# Fitting a nanobody to the glutaredoxin-like protein NrdH

A surface that mixes exposed nonpolar groups with charged ones poses a double problem: a binder must cover the former without stranding the latter away from water or a partner. This site on NrdH, a glutaredoxin-like protein from Microbacterium, presented a valine, a phenylalanine and a proline among lysine, arginine, glutamate and glutamine side chains. All structures and outcomes described here were computed, with no experimental confirmation.

Target sequence: MSLPSHLTAPPSGDITVWTKPSCVQCTAVKRRLTEAGVPFTERDLTAEEHESDLEYFRKLGYRSAPITAHGAVAVPGFVPAEIDRIIAAWRAEKDAEVGA

Starting nanobody: QVQLQESGGGLVQAGGSLRLSCAASGNISGINFVGWYRQAPGKEREFVAGIYGGEPDYADSVKGRFTISRDNAKNTVYLQMNSLKPEDTAVYYCAASDGDGLSDYWGQGTQVTVSS

Residues are numbered sequentially along each chain, without an antibody numbering scheme. In the starting model, binder Phe33, Tyr37, Ala95, Ser97, Asp104 and Trp106 surrounded Val24 on a target helix. The binder's CDR3 loop reached target Lys20, Arg63 and Ser64, while CDR2 met target Arg31 and Phe78. Each candidate was made by swapping residues in the parent sequence, meaning the best binder up to that point.

1. The first candidate combined Y52L and G99D. Tyr52 in CDR2 had rested against target Phe78, Val79 and Pro80, while Gly99 in CDR3 had grazed target Gln25. Given these swaps, the candidate was expected to fall short of the parent sequence in binding. It could not be placed reliably on the target, so contacts offered no explanation.

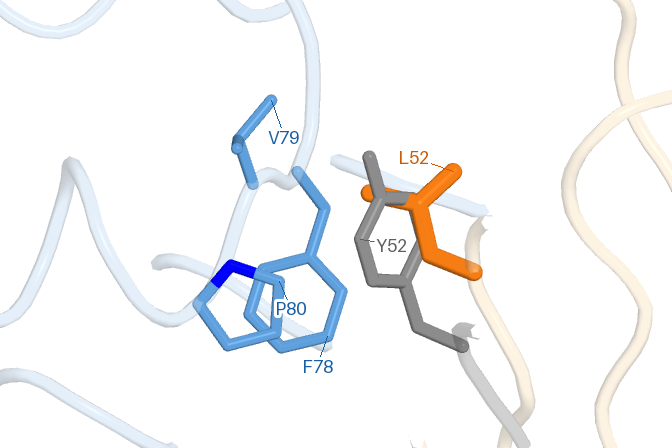
Y52L beside target Phe78, Val79 and Pro80, with the old side chain gray, the new one orange and target residues blue. In every panel, a dashed line is a polar contact in that particular model; only those that persist from model to model count as bonds in the text.

2. A95L and G101N changed two small CDR3 residues. Ala95 had lain against target Val24, and the Gly101 backbone had hydrogen-bonded to target Lys20 and Ser64. Modeling suggested that the binder lost much of its affinity. No dependable complex emerged; one or both positions may have lacked room for a larger side chain.

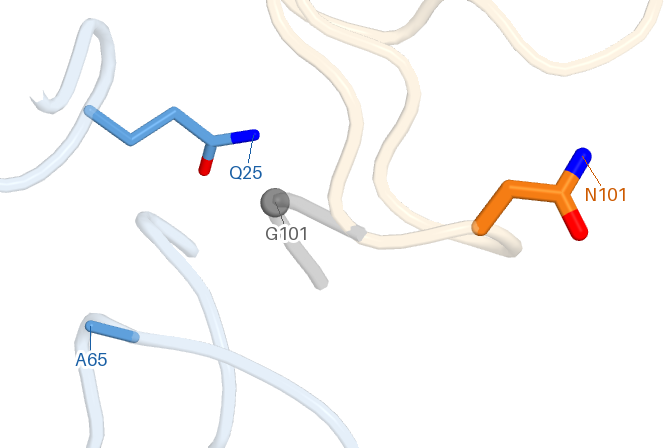
G101N, superimposed on the parent's pose, near target Gln25 and Ala65.

3. Y52I, L102E and D104N came together. Tyr52 had covered the target's Phe78 patch; in CDR3, Leu102 had leaned on target Arg63, and Asp104 had paired with target Lys20 and touched Val24. With these swaps engineered in, the target was predicted to find the binder a tighter partner, and this became the parent sequence. Ile52 kept target Phe78 and Pro80, Glu102 formed a salt bridge with target Arg63, and Asn104 met target Cys23 and Val24, hydrogen-bonding to the latter's backbone. Binder Trp106 gained a hydrogen bond to the target Ser22 backbone, although Gly101 lost its bond to target Lys20. Glutamate complements arginine, and an amide can donate a hydrogen bond where a carboxylate cannot, but no swap could be credited individually.

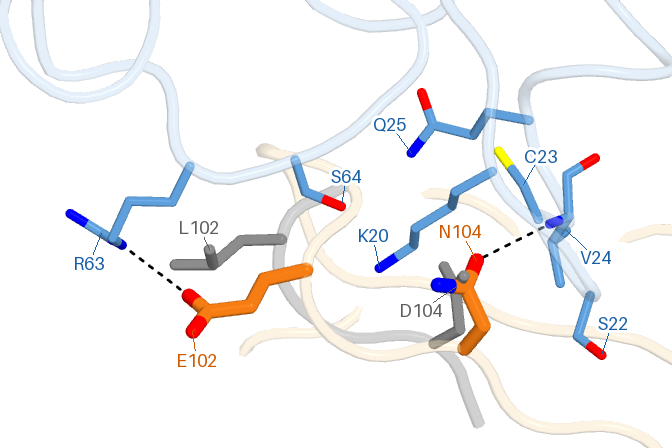
D104N and L102E near target Lys20, Cys23, Val24 and Arg63.

4. I52L was joined by the reversions E102L and N104D. The outgoing residues had supplied, respectively, packing against target Phe78 and Pro80, the salt bridge to target Arg63 and the bond to the target Val24 backbone. Given these swaps, binding was expected to fall far short of the parent's. No reliable arrangement was found, and the loss of both polar contacts may have contributed.

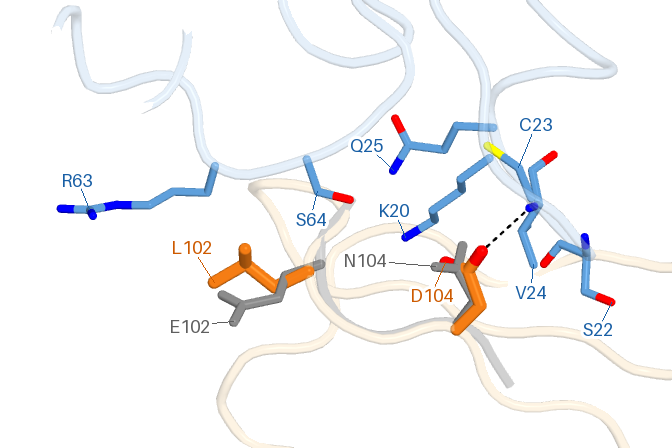
N104D and E102L near target Lys20, Val24, Arg63 and Ser64.

5. A95F and G101L replaced the alanine beside target Val24 and the glycine bonded to target Ser64. Modeling suggested a large loss of affinity. The binder had no trustworthy placement, and crowding was again a plausible cause.

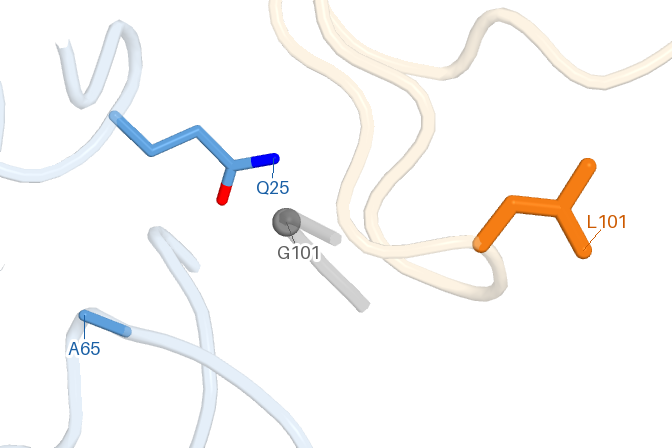
G101L, overlaid on the parent's pose, near target Gln25 and Ala65.

6. I52L alone exchanged the isoleucine on target Phe78 and Pro80 for its isomer. The target was predicted to find this binder a looser partner. Leu52 retained target Pro80 but lost Phe78. Since the two side chains are equal in size, shape probably mattered: isoleucine branches closer to the backbone and apparently met the aromatic ring better.

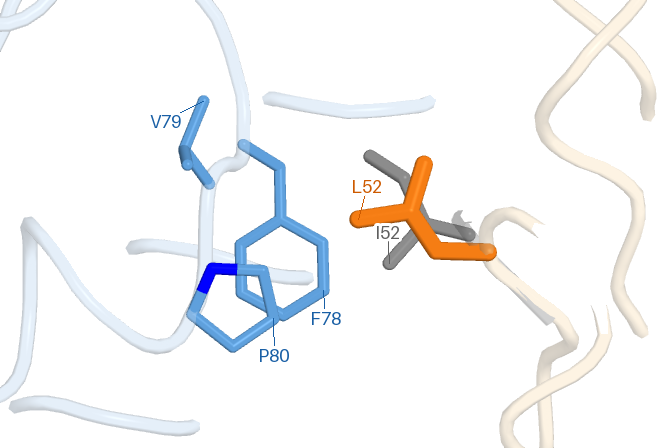
I52L beside target Phe78, Val79 and Pro80.

7. A95L and A96K altered adjacent CDR3 alanines, the first pressed against target Val24 and the second only brushing it. Given this pair, the candidate was expected to bind far more weakly than the parent sequence. No credible complex resulted. Bulk or charge near the nonpolar valine could have been responsible.

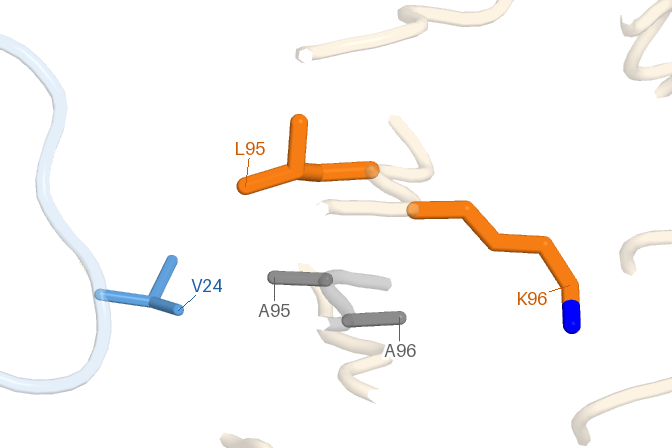
A95L and A96K beside target Val24.

8. G101S gave a small side chain to the residue whose backbone had bonded to target Ser64. Modeling suggested that, upon this single swap, affinity dropped sharply. Even serine left the binder without a reliable placement. The loop probably needed either the close approach or the unusual backbone angles that glycine allows, which would also fit the asparagine and leucine candidates.

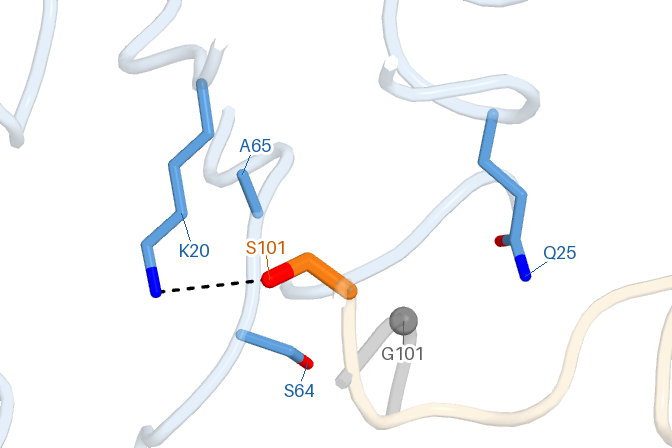
G101S near target Lys20, Gln25, Ser64 and Ala65.

9. F33T and N104F removed one aromatic ring and added another. Phe33 in CDR1 had touched target Val24, Gln25 and Phe78, and Asn104 had fitted against target Cys23 and Val24. The target was predicted to find this binder a much looser partner. New contacts could not be assigned, but a phenylalanine side chain cannot supply asparagine's hydrogen bond, which may have been part of the cost.

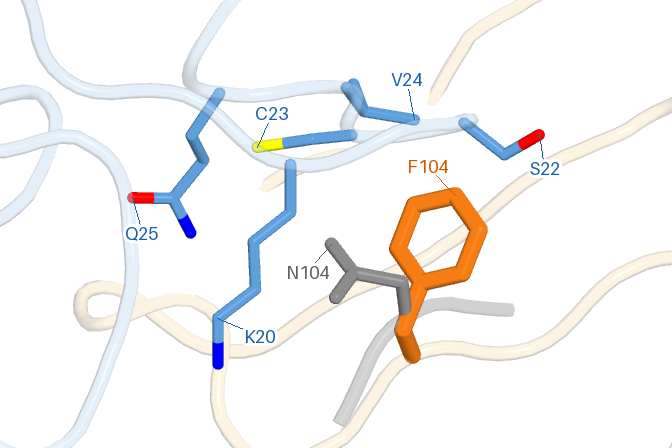
N104F near target Ser22, Cys23 and Val24.

10. D100I, G101L and Y105D all fell in CDR3. Asp100 had formed a salt bridge with target Arg63, Gly101 had bonded to target Ser64, and Tyr105 had skimmed target Val24. Given these swaps, the candidate was expected to trail the parent sequence badly in binding. Its position was unresolved, and losing Gly101 may have been enough to explain that.

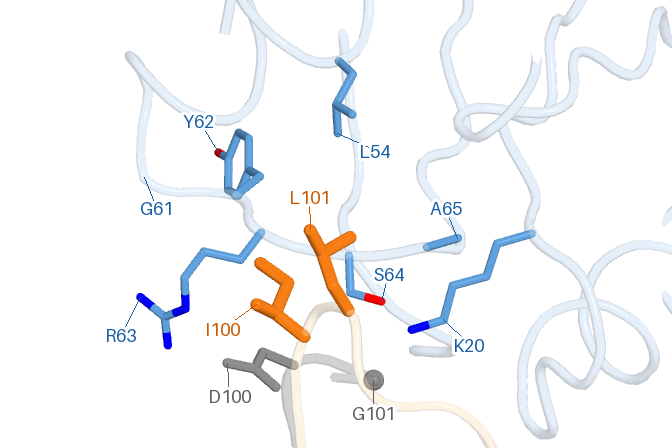
D100I and G101L, superimposed on the parent's pose, near target Lys20, Arg63 and Ser64.

11. N32L accompanied I52L. Asn32 in CDR1 had lightly touched target Gln25, while Ile52 had contacted target Phe78 and Pro80. Modeling suggested a steep loss of affinity, with no dependable complex. Because I52L alone had been less damaging, the Asn32 swap probably added to the harm.

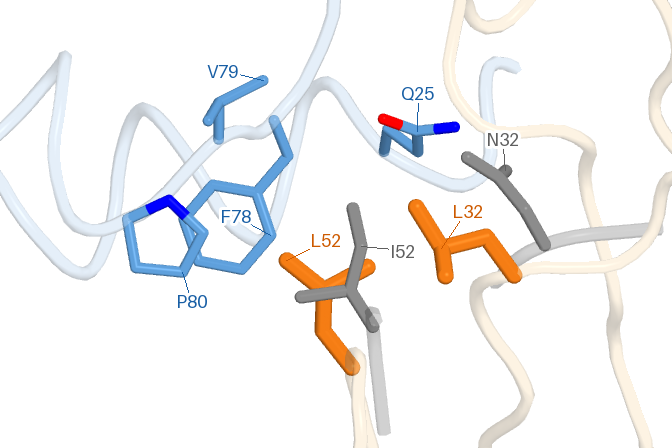
I52L and N32L with target Gln25, Phe78 and Pro80.

12. Y58F, S97G and G101L were combined. Tyr58 in CDR2 had grazed target Arg31 and Glu35, Ser97 had touched target Val24 and hydrogen-bonded to Gln25, and Gly101 had bonded to target Ser64. The target was predicted to find this binder a far looser partner. No placement was convincing, and the likely cost of replacing Gly101 obscured any effect of removing the two hydroxyl groups.

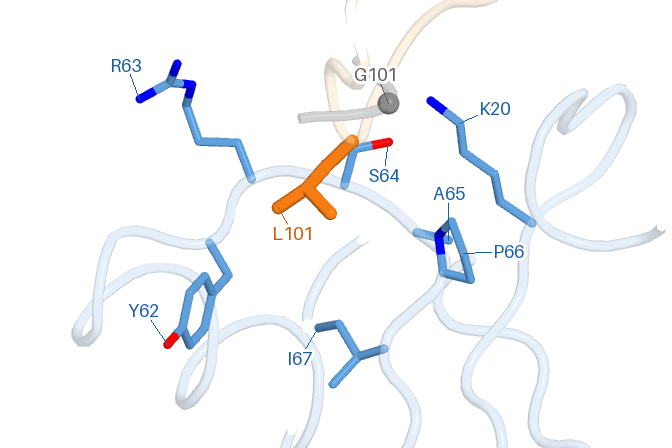
G101L, overlaid on the parent's pose, near target Lys20, Arg63, Ser64 and Ala65.

13. F33L was paired with P56I. Phe33 had lain against target Val24, Gln25 and Phe78, whereas Pro56 in CDR2 had made no consistent contact. Given these swaps, the candidate was expected to surpass the parent sequence in binding, and both were carried forward. Leu33 only brushed the same three residues, and Ile56 made no lasting contact. Binder Gly101 regained its bond to target Lys20, while Ile52 lost target Pro80. The loops may have settled differently, but the contacts did not clearly explain the gain.

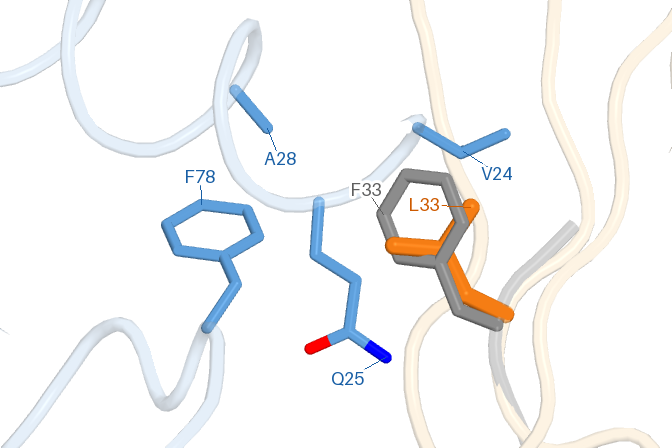
F33L beside target Val24, Gln25, Ala28 and Phe78.

14. N32I changed a CDR1 residue that now had no regular contact with the target. Modeling suggested that the binder lost affinity heavily. No reliable complex remained, and contacts gave no reason; the asparagine may have supported the loop's own shape.

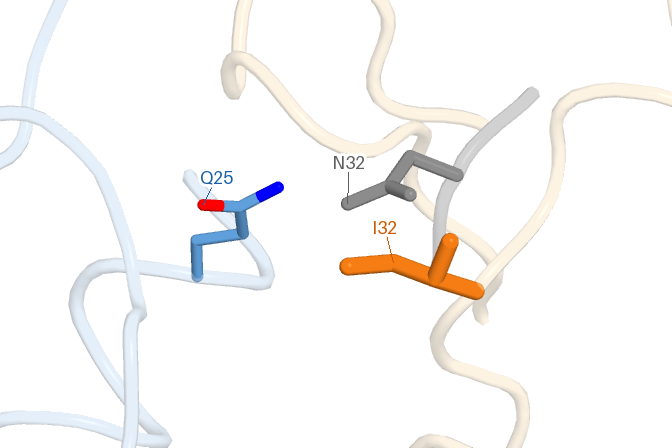
N32I near target Gln25.

15. I52K and D98H replaced the isoleucine on target Phe78 and a CDR3 aspartate whose backbone had bonded to target Gln25. The target was predicted to find this binder a much looser partner. His98 kept that bond, and Lys52 both touched target Phe78 and hydrogen-bonded to its backbone. Despite some new packing elsewhere, binder Tyr37 lost its bond to the target Val24 backbone, and binder Asp57 lost a salt bridge with target Arg32. Added positive charge may have suited this largely basic site poorly.

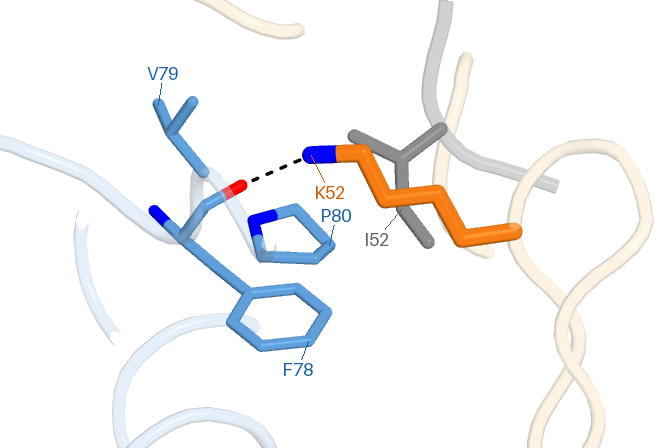
I52K beside target Phe78, Val79 and Pro80.

16. N32I was combined with L33F and D100Y. Asn32 had lacked a consistent contact, Leu33 had brushed target Val24, Gln25 and Phe78, and Asp100 had skimmed target Arg63, Ser64 and Ala65. Given these swaps, binding was expected to fall short of the parent's. Phe33 recovered its packing, Tyr100 only grazed target Ser64 and Ala65, and Ile32 found no lasting partner. The loss was milder than with N32I alone, suggesting partial compensation by one or both companions.

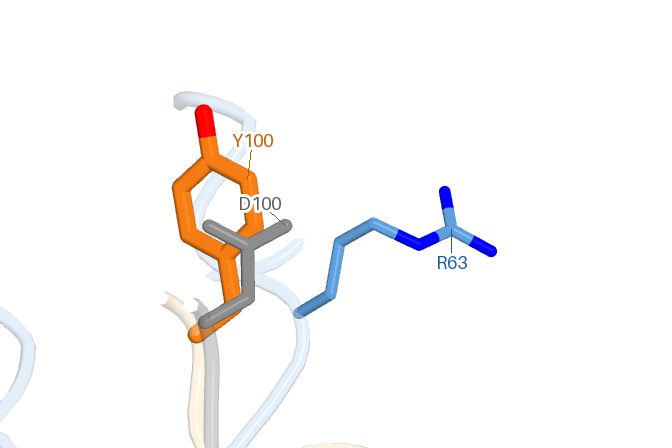
D100Y near target Arg63.

17. A96F placed an aromatic ring where a CDR3 alanine had scarcely reached target Val24. Modeling suggested that the binder gained affinity, and the candidate became the parent sequence. Phe96 made equally slight contact, so direct packing did not explain the gain. The ring may have steadied CDR3 within the binder, a role that lysine, tried earlier alongside A95L, might fill poorly.

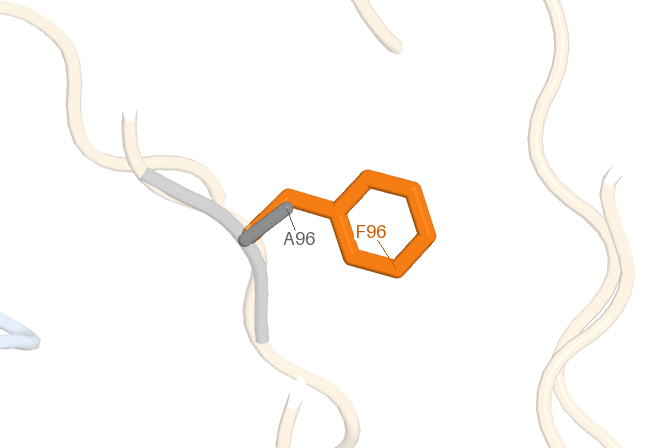
A96F, with no target residue close enough to be drawn.

18. I52Y, D57L and N104H altered three separate contacts. Ile52 had touched target Phe78, Asp57 in CDR2 had paired with target Arg31 and Arg32, and Asn104 had nestled against target Ser22, Cys23 and Val24. The target was predicted to find this binder a far looser partner. No dependable arrangement emerged. Leucine cannot form salt bridges, a plausible cost, although either larger ring could also have interfered.

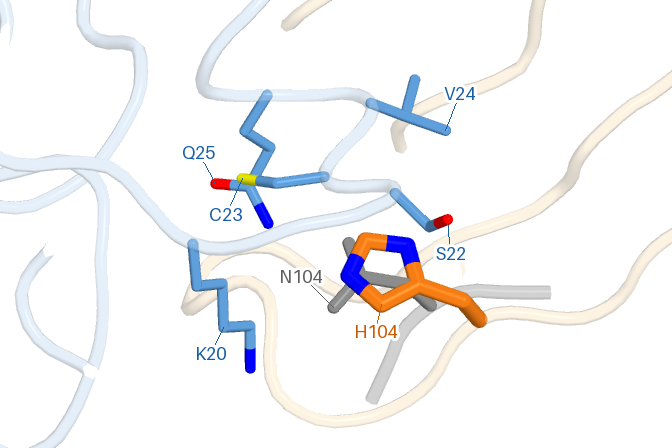
N104H near target Ser22, Cys23 and Val24.

19. A95S accompanied E102G. Ala95 had rested on target Val24, while Glu102 by now lay against target Ser64 and bonded through its backbone to target Lys20. Given these swaps, the candidate was expected to fall far below the parent sequence in binding. It could not be placed reliably, perhaps because serine put a hydroxyl beside the valine or because glycine loosened the loop.

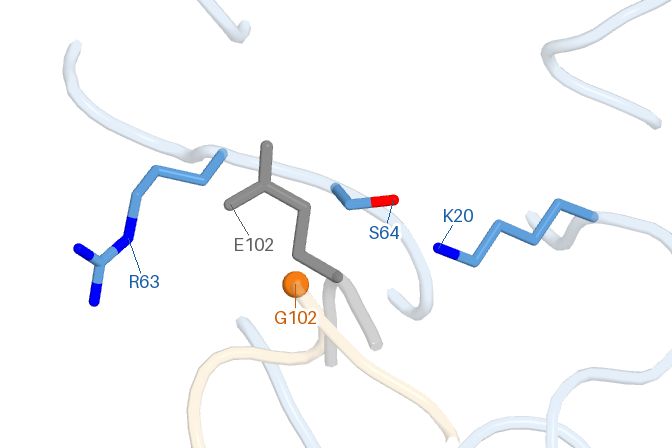
E102G near target Lys20, Arg63 and Ser64.

Candidate 17 was the best overall, carrying F33L, Y52I, P56I, A96F, L102E and D104N. It was predicted to bind far better than the starting nanobody, with moderate confidence in its modeled interface.

Final sequence: QVQLQESGGGLVQAGGSLRLSCAASGNISGINLVGWYRQAPGKEREFVAGIIGGEIDYADSVKGRFTISRDNAKNTVYLQMNSLKPEDTAVYYCAFSDGDGESNYWGQGTQVTVSS

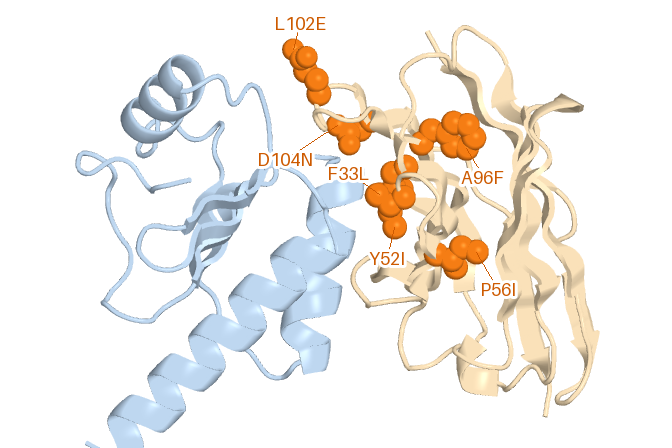
The final complex, with the target pale blue, the binder pale orange and side chains that differ from the start as orange spheres.

The predictions favored a binder that enclosed target Val24 with aromatic Tyr37 and Trp106, small Ala95 and Ser97, and the amide of Asn104, while hydrogen-bonding to the nearby target backbone. Around this core, they favored an acidic Asp57 facing target Arg31 and Arg32, a branched, nonpolar Ile52 on target Phe78, and a CDR3 backbone at Gly101 and Glu102 that reached target Lys20 and Ser64. Binder Asn32 and Phe96 were preferred despite little direct contact. On the evidence of single swaps, the changes to avoid were a side chain at binder position 101, isoleucine at 32 and leucine at 52. Replacing Ala95 or Asn104 was also consistently disfavored, though only ever tested alongside other swaps.